# Designing a nanobody against an acyl carrier protein

The target is an acyl carrier protein from Arachnia.

Target sequence: MDVEMVETALIDHLVETYLDGDKDGLTPETPLLELNILDSVEILSVVRFIHDRFGKAVPLTRVVPENFSTVRRIRDIILEGEEENR

Starting nanobody, numbered sequentially along the chain: QVQLVESGGGSVQPGESLRLSCQASGRVRGFFLMAWYRQAPGKQRELVARILSSGGAKYGDSAWGRFTISRDNTRNTVYLQMTSLNVEDTAVYYCNGYKGLSDDVEGDELYWGRGTQVTVSS

The two are predicted to dock like this:
């Protein structure tokens, strides 16, 4: 997956879902949890979005606040390809 | 150059109401997000409420059902209407503002006020 495409899709989703459509509030570095743009319950909704949009199942060990603190960190989880060796 | 100034704090009895205000001064186009936090003695600062420039609000657990955040974007002012106050609401209440990306005035992105004391005692 392309890094820029993943970040754009994340930003678009978060802006529509939590920021009333206003992109001015969000960069890849914006502290989502510190500013209370996301709370801990909403992290689960983001995990669901990742599955529905990108086909990725986020491992439970990775569902922690520090991995969802910014768009950049969430992107990193999506780009952690779990490849099955064949 | 940008300052956030809280007002409206004071001492009240349990069950009474207070309205806090916080106004930004200086050159700023506006805040994407404004918020109220509070800190009681010996405790960590906690979110009371935050509000987007659109008016979308989110409340911390301590405020749910009793407090209402609102804002006036033309005055760069945020309010906290507090009702049914109890002794656990005693704290310093801090105003917070996040400018967002389209503000072309140089300076910090995130601002804190100095706080206003709210004391609830019988």
């Amino acid at each position: 997956m392309d890094v820029e495409m993943v970040e754009t899709a994340l930003i678009d989703h978060l802006v529509e879902t939590y920021l009333d459509g206003d992109k001015d509030g969000l960069t890849p570095e914006t502290p989502l949890l510190e500013l209370n743009i996301l709370d801990s319950v909403e992290i689960l909704s983001v995990v669901r979005f990742i599955h529905d949009r990108f086909g990725k199942a986020v491992p439970l060990t990775r569902v922690v606040p520090e991995n969802f603190s910014t768009v950049r960190r969430i992107r990193d989880i999506i780009l952690e390809g779990e490849e099955e060796n064949r | 150059q940008v300052q956030l100034v809280e007002s409206g704090g004071g001492s009240v009895q349990p069950g009474e109401s207070l309205r806090l205000s916080c106004q930004a001064s200086g050159r700023v186009r506006g805040f994407f997000l404004m918020a109220w936090y509070r800190q009681a003695p010996g405790k960590q600062r906690e979110l009371v409420a935050r509000i987007l420039s659109s008016g979308g609000a989110k409340y911390g657990d301590s405020a749910w059902g009793r407090f209402t955040i609102s804002r006036d974007n033309t005055r760069n002012t945020v309010y906290l209407q507090m009702t049914s106050l109890n002794v656990e609401d005693t704290a310093v209440y801090y105003c917070n503002g996040y400018k967002g990306l389209s503000d072309d005035v140089e300076g910090d992105e995130l601002y804190w006020g100095r706080g206003t004391q709210v004391t609830v005692s019988s």

All structures and effects on binding described here are computed estimates that no experiment has tested.

## CDR3 and CDR2

Q: The binder's CDR3 residues Glu106 and Asp108 have no steady target contact. Which is predicted to bind more tightly, a variant with p.Glu106Asp and p.Asp108Pro or its parent, the starting design?

A: Neither; they look equivalent, and the parent stays. Binder Tyr98 gains a hydrogen bond to the target's Gly25 backbone, but neither new residue engages the target, which probably explains the tie.

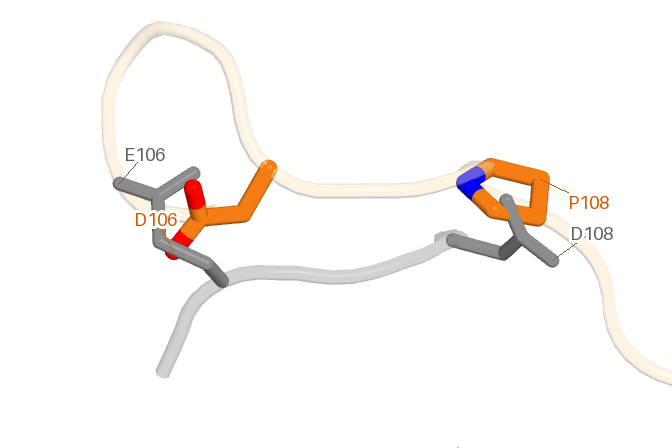
The p.Glu106Asp and p.Asp108Pro sites, with no target residue near enough to draw; close-ups show old side chains gray, new ones orange and target residues blue. Only one of the repeated predictions is pictured each time, with dashes for its possible hydrogen bonds; the text goes by what most predictions agree on, which may be fewer bonds.

Q: Ser53 in CDR2 grazes target Asp22, and Gly100 in CDR3 grazes target Asp24. With p.Ser53Arg and p.Gly100Lys, would you expect a stronger or weaker binder?

A: Stronger, by prediction, and this variant becomes the parent. Arg53 forms salt bridges with both aspartates, while Lys100 finds no steady partner. Added positive charge plausibly suits this acidic target loop, though neither edit is tested alone.

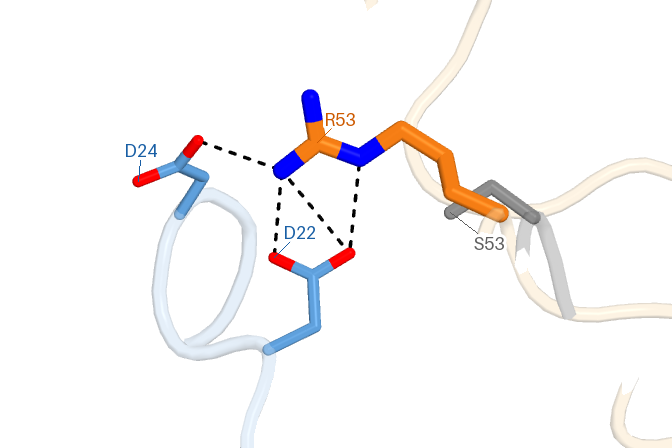
The p.Ser53Arg edit beside target Asp22 and Asp24.

Q: In CDR2, Leu52 rests against target Leu19 and Asp20, next to Arg53 and its salt bridges. Do p.Leu52Phe and p.Arg53Gly improve predicted binding?

A: No, they are a regression, and the parent stays. Phe52 meets target Leu19 and Ile37, but Gly53 makes no steady contact. Losing the charge pairing is a likely cost.

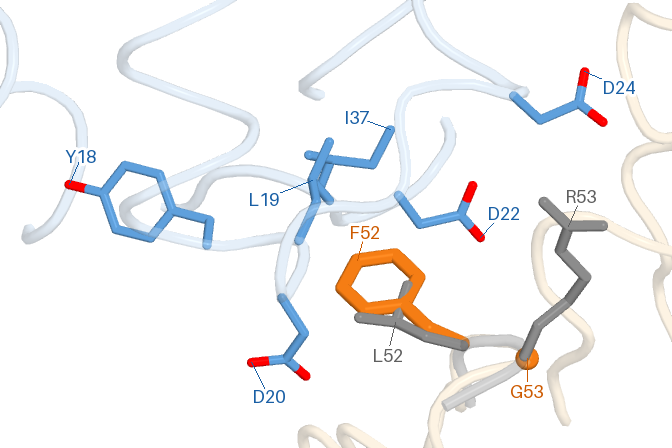
The p.Leu52Phe and p.Arg53Gly edits near target Leu19, Asp20, Asp22, Asp24 and Ile37.

## CDR1 and CDR2 along the acidic loop

Q: Phe32 in CDR1 lies against target Leu19, Asp22, Asp24 and Gly25, and Ser54 in CDR2 hydrogen-bonds to target Asp20. Could you say whether p.Phe32Asp with p.Ser54Arg is favourable for binding?

A: It is predicted to be very unfavourable and is dropped. The model cannot place the binder reliably, so there are no contacts to read. Asp32 may be repelled by the acidic loop, and Arg54 may be too bulky.

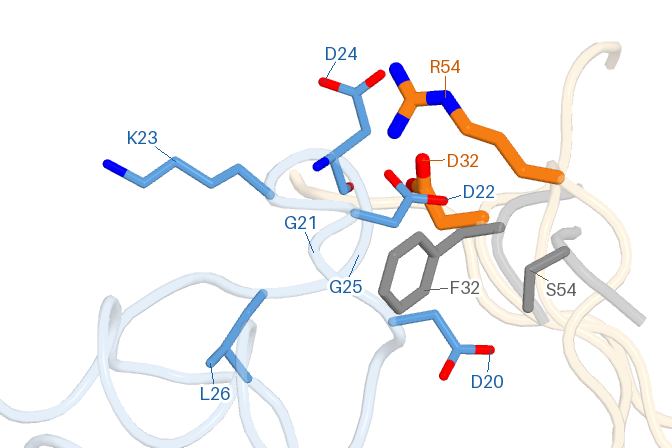
The p.Phe32Asp and p.Ser54Arg edits beside the target stretch from Asp20 to Leu26.

## CDR2 and CDR3 around target Glu42 and Leu35

Q: Lys58 in CDR2 pairs with target Asp39 and Glu42. Tyr98 in CDR3 hydrogen-bonds to target Thr30 and the Gly25 backbone, and lies against Thr30, Pro31 and Leu35. Are p.Lys58Arg and p.Tyr98Asp deleterious?

A: Yes, binding is predicted to weaken, so the parent stays. Arg58 keeps target Glu42 and bonds to the Asn36 and Ile37 backbone, but loses Asp39. Asp98 retains only target Leu35, probably lacking the reach for tyrosine's hydrogen bonds.

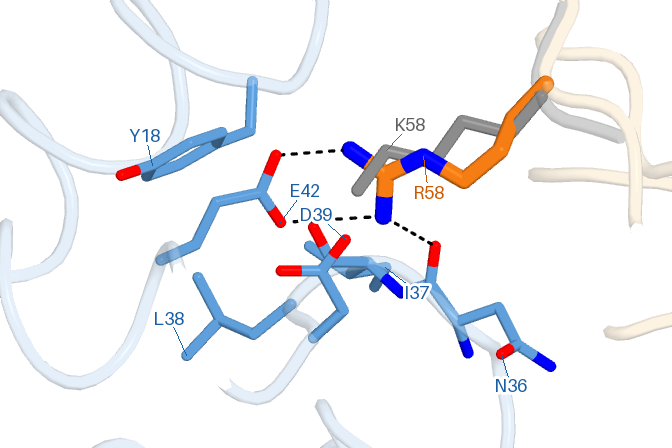
The p.Lys58Arg edit near target Asn36, Ile37, Asp39 and Glu42.

Q: In CDR3, Asp108 has no steady contact and Leu110 only brushes target Glu34 and Leu35. With p.Asp108Pro and p.Leu110Val, would the binder hold on more firmly?

A: Yes, more firmly in the model, making this the new parent. Val110 settles against target Leu35, and Lys100 now meets target Thr27, although Pro108 has no steady contact. The compact valine may fit better, while proline may stiffen the loop.

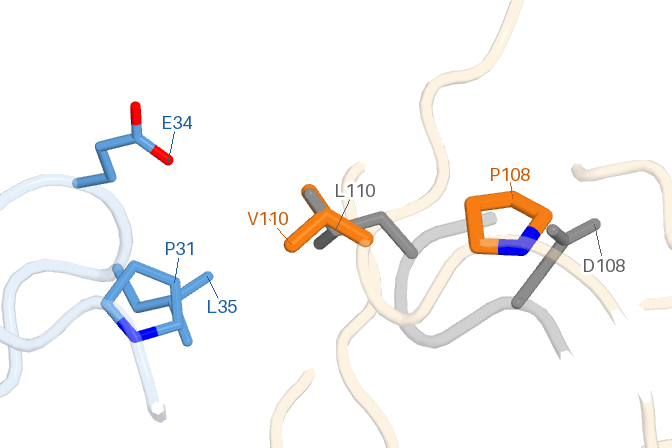
The p.Leu110Val and p.Asp108Pro edits with target Pro31, Glu34 and Leu35.

Q: Leu52 contacts target Leu19 and Asp20, while Tyr98 spans target Gly25, Thr30 and Leu35. Compare a variant carrying p.Leu52Val and p.Tyr98Arg with the parent: which binds more tightly?

A: The parent, by a wide predicted margin, and it is kept. No dependable complex emerges for the variant. Shortening the leucine or putting a charge beside target Leu35 could each be responsible.

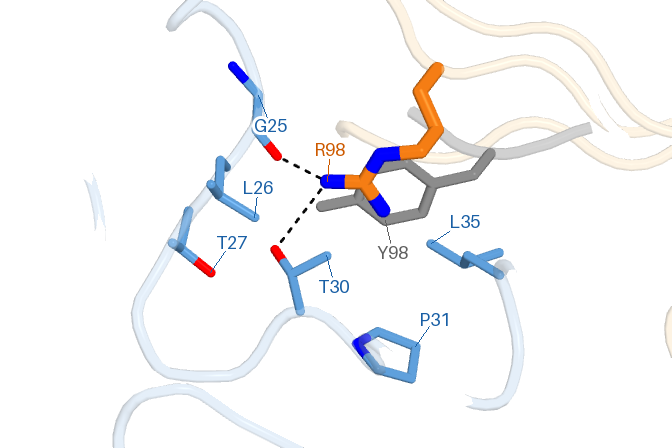
The p.Tyr98Arg edit near target Gly25, Thr30, Pro31 and Leu35.

## The Leu35–Ile37 patch of the target

Q: Leu33 in CDR1 sits against target Ile37, and Gly56 in CDR2 just reaches target Asp20. Would p.Leu33Phe and p.Gly56His make a stronger or weaker binder?

A: Much weaker, by prediction, so both are discarded. Yet Phe33 touches target Leu35 as well as Ile37, and His56 rests on Asp20. These added contacts do not explain the loss.

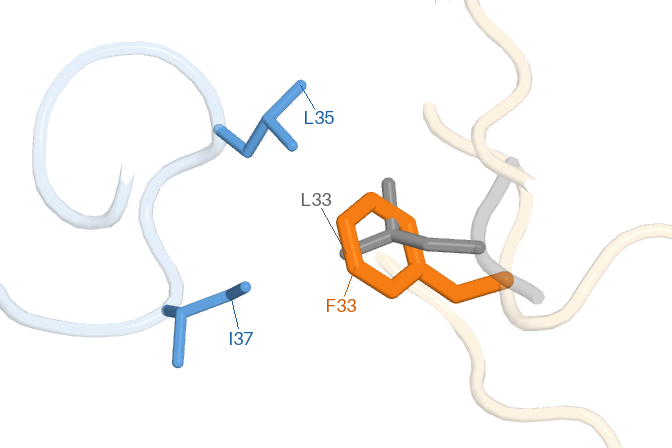
The p.Leu33Phe edit beside target Leu35 and Ile37.

Q: Tyr98 hydrogen-bonds to target Gly25 and Thr30, and shares target Leu35 with Val110. Do p.Tyr98Ile and p.Val110Ile represent an improvement?

A: No, a large predicted regression, and the parent stays. Ile98 keeps only target Leu35, Ile110 scarcely reaches it, and the binder shifts position. Hydrophobic bulk alone seems a poor substitute for the parent's arrangement.

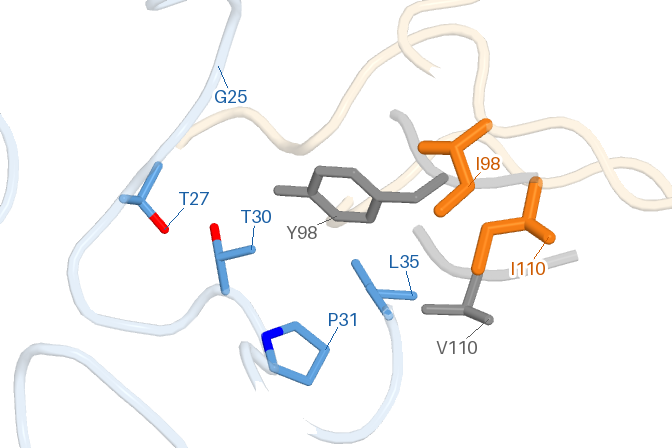
The p.Tyr98Ile and p.Val110Ile edits near target Gly25, Thr30 and Leu35.

Q: Arg50 in CDR2 lightly touches target Tyr18, Leu35 and Asn36, and Asn96 in CDR3 grazes Leu35. May I ask whether p.Arg50Ser with p.Asn96Phe is favourable?

A: The prediction is strongly unfavourable, with no trustworthy placement, and the pair is dropped. The faint original contacts do not account for this; these residues may help shape the binder's own surface.

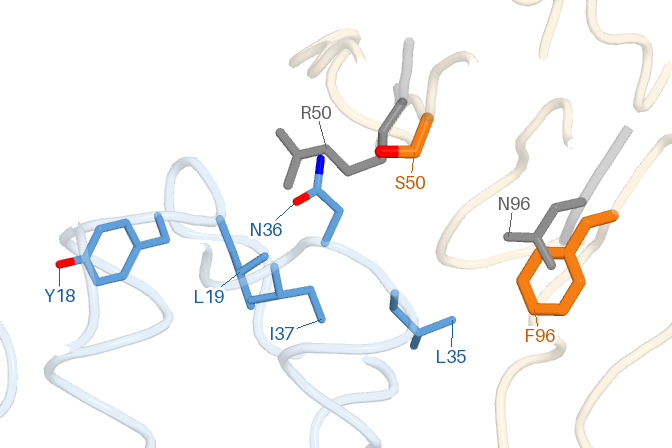
The p.Arg50Ser and p.Asn96Phe edits near target Tyr18, Leu35 and Asn36.

## Across the target's Asp20–Thr30 loop

Q: Arg53 now pairs with target Asp22 only, and Tyr98 still links target Gly25, Thr30 and Leu35. Are p.Arg53Lys and p.Tyr98Asn deleterious?

A: Yes, severely so in the model, and the parent stays. Lys53 preserves the salt bridge, whereas Asn98 keeps only target Leu35. That suggests the missing tyrosine is the larger cost.

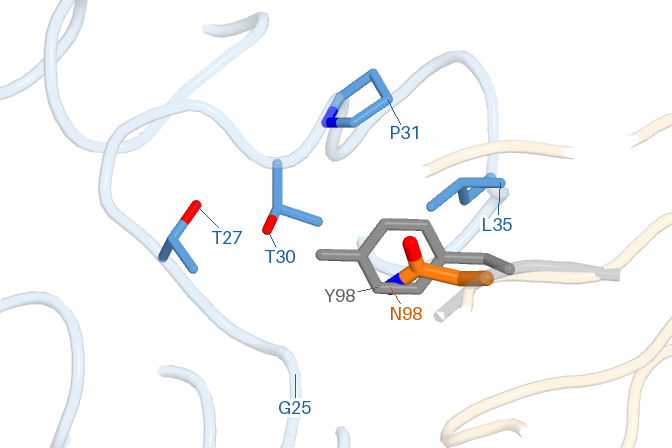
The p.Tyr98Asn edit near target Gly25, Thr30 and Leu35.

Q: Phe32 covers target Leu19, Asp22 and Gly25, and Lys58 pairs with target Asp39 and Glu42. Would p.Phe32Tyr and p.Lys58Pro give a firmer hold?

A: No, a far looser one is predicted, and neither is kept. Tyr32 retains its neighbours and adds a hydrogen bond to the target's Asp22 backbone. Pro58 touches target Asp20 but forfeits both salt bridges, and may distort the binder's backbone.

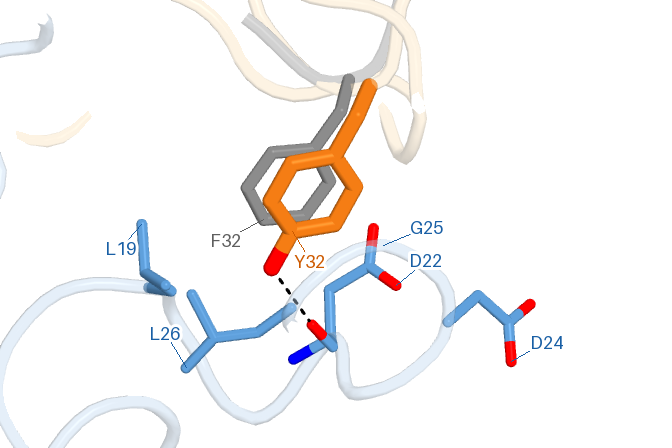
The p.Phe32Tyr edit beside target Leu19, Asp22 and Gly25.

Q: Arg53 pairs with target Asp22, and Ser54 hydrogen-bonds to target Asp20. Which binds more tightly, the parent or a variant with p.Arg53Tyr and p.Ser54Asn?

A: The parent is predicted to, by far, and it stays. Asn54 maintains the hydrogen bond, but Tyr53 hardly meets target Asp22. The lost positive charge is the likelier cause.

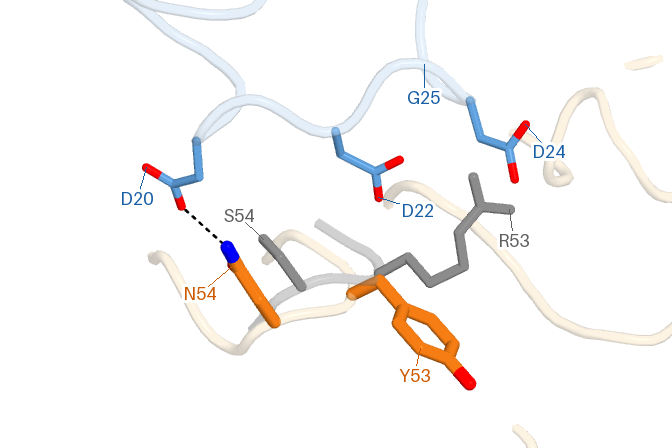
The p.Arg53Tyr and p.Ser54Asn edits near target Asp20 and Asp22.

Q: Leu52 lies on target Leu19 and Asp20, and Lys58 bridges to target Asp39 and Glu42. Would you call the result of p.Leu52Val and p.Lys58Tyr stronger or weaker?

A: Much weaker in the model, so the parent stays. Val52 touches target Leu19 and Asp22, Tyr58 only skims Glu42, and Arg53 loses its salt bridge. New hydrogen bonds from Arg50 and Ser54 apparently cannot offset the lost charge pairs.

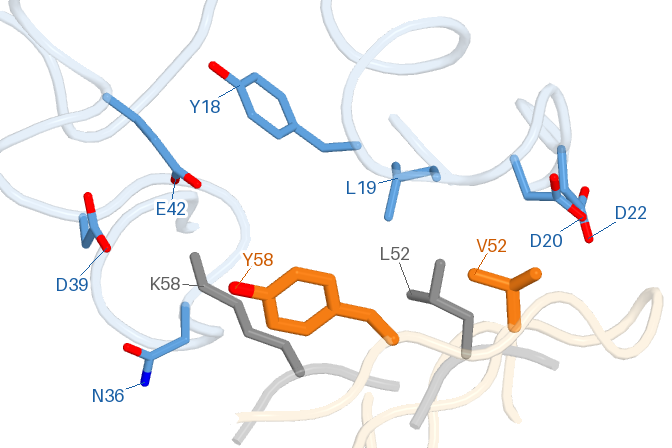
The p.Leu52Val and p.Lys58Tyr edits near target Leu19, Asp22, Asp39 and Glu42.

## The three CDRs around target Leu19 and Gly25

Q: Phe32 contacts target Leu19, Asp22 and Gly25, while Leu101 in CDR3 has no steady partner. Do p.Phe32Val and p.Leu101Ser improve binding?

A: Yes, an improvement is predicted, and this becomes the parent. Val32 touches only target Gly25, and Ser101 has no steady contact. Elsewhere, Tyr98 closes onto target Gly25, and Pro108 meets target Glu29 and Thr30. Trimming these side chains may let CDR3 sit closer, though their separate effects are unknown.

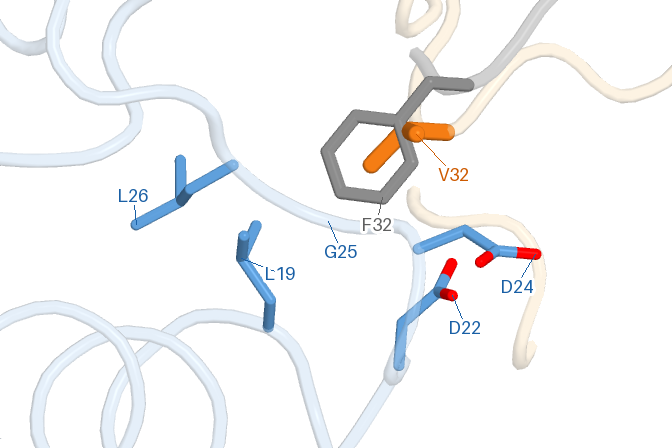
The p.Phe32Val edit near target Leu19, Asp22 and Gly25.

Q: Arg50 skims target Tyr18, Leu35 and Asn36, and Leu52 rests on target Leu19 and Asp20. Could you say whether p.Arg50Met with p.Leu52Ser is favourable?

A: It is predicted to be highly unfavourable and is dropped. Met50 meets target Asn36 and Ser52 hydrogen-bonds to Asp20, but the Leu19 contact disappears. Framework Tyr37 also loses its bond to the target's Glu34 backbone. Both losses may contribute.

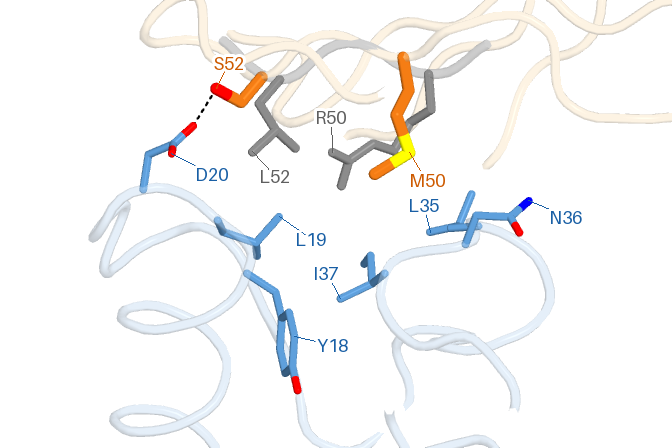
The p.Arg50Met and p.Leu52Ser edits near target Leu19, Asp20 and Asn36.

Q: Tyr98 engages target Gly25, Thr30 and Leu35, while Asp104 in CDR3 has no steady contact. Are p.Tyr98Ser and p.Asp104Leu deleterious?

A: Yes, predicted binding falls sharply, and the parent stays. Ser98 scarcely reaches target Leu35, and Leu104 finds no partner. Arg53 and Lys100 gain salt bridges to target Asp24, which seemingly cannot replace the tyrosine's contacts.

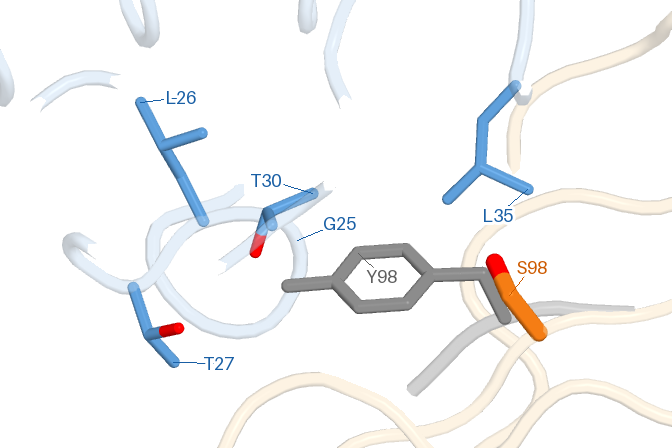
The p.Tyr98Ser edit near target Gly25, Thr30 and Leu35.

## What this target wants from a binder

The best design carries p.Phe32Val, p.Ser53Arg, p.Gly100Lys, p.Leu101Ser, p.Asp108Pro and p.Leu110Val. Its modelled interface is confident, and it is predicted to bind far better than the start.

Final sequence: QVQLVESGGGSVQPGESLRLSCQASGRVRGFVLMAWYRQAPGKQRELVARILRSGGAKYGDSAWGRFTISRDNTRNTVYLQMTSLNVEDTAVYYCNGYKKSSDDVEGPEVYWGRGTQVTVSS

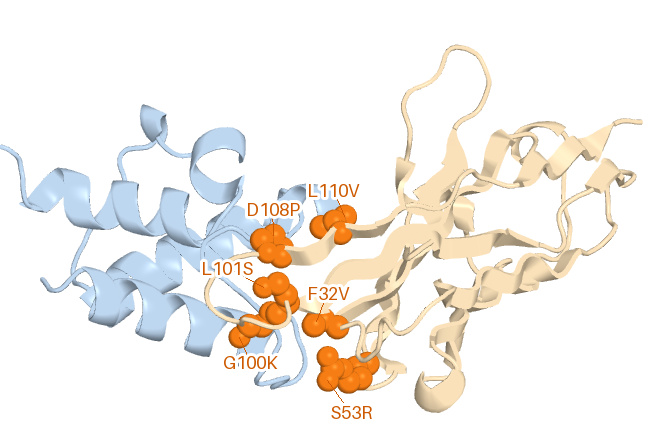
The final complex, with the target pale blue, the binder pale orange and side chains that differ from the start as orange spheres.

Because the edits come in pairs, each preference is an inference. The predictions favor positive charge facing the target's acidic residues: binder Arg53 against Asp22, and binder Lys58 against Asp39 and Glu42. They also favor Tyr98, whose ring and hydroxyl can link target Leu35, Thr30 and Gly25. Every variant replacing any of these three fares worse, even with a like charge.

Around them, the predictions favor moderately sized aliphatic side chains: Leu52 on target Leu19, Leu33 on target Ile37, Val110 on target Leu35 and Val32 on target Gly25. Small, polar Ser54 bonds to target Asp20, while Lys100 and Pro108 line the target surface from Asp24 to Pro31. Framework Tyr37 and Leu47, never edited, meet target Asn36.

The predictions discourage an acid at binder position 32, aromatic rings at 33 or 52, shortening Leu52 and replacing Arg50. Extra contacts alone are a poor guide, since several variants gain them and are still predicted to bind less well.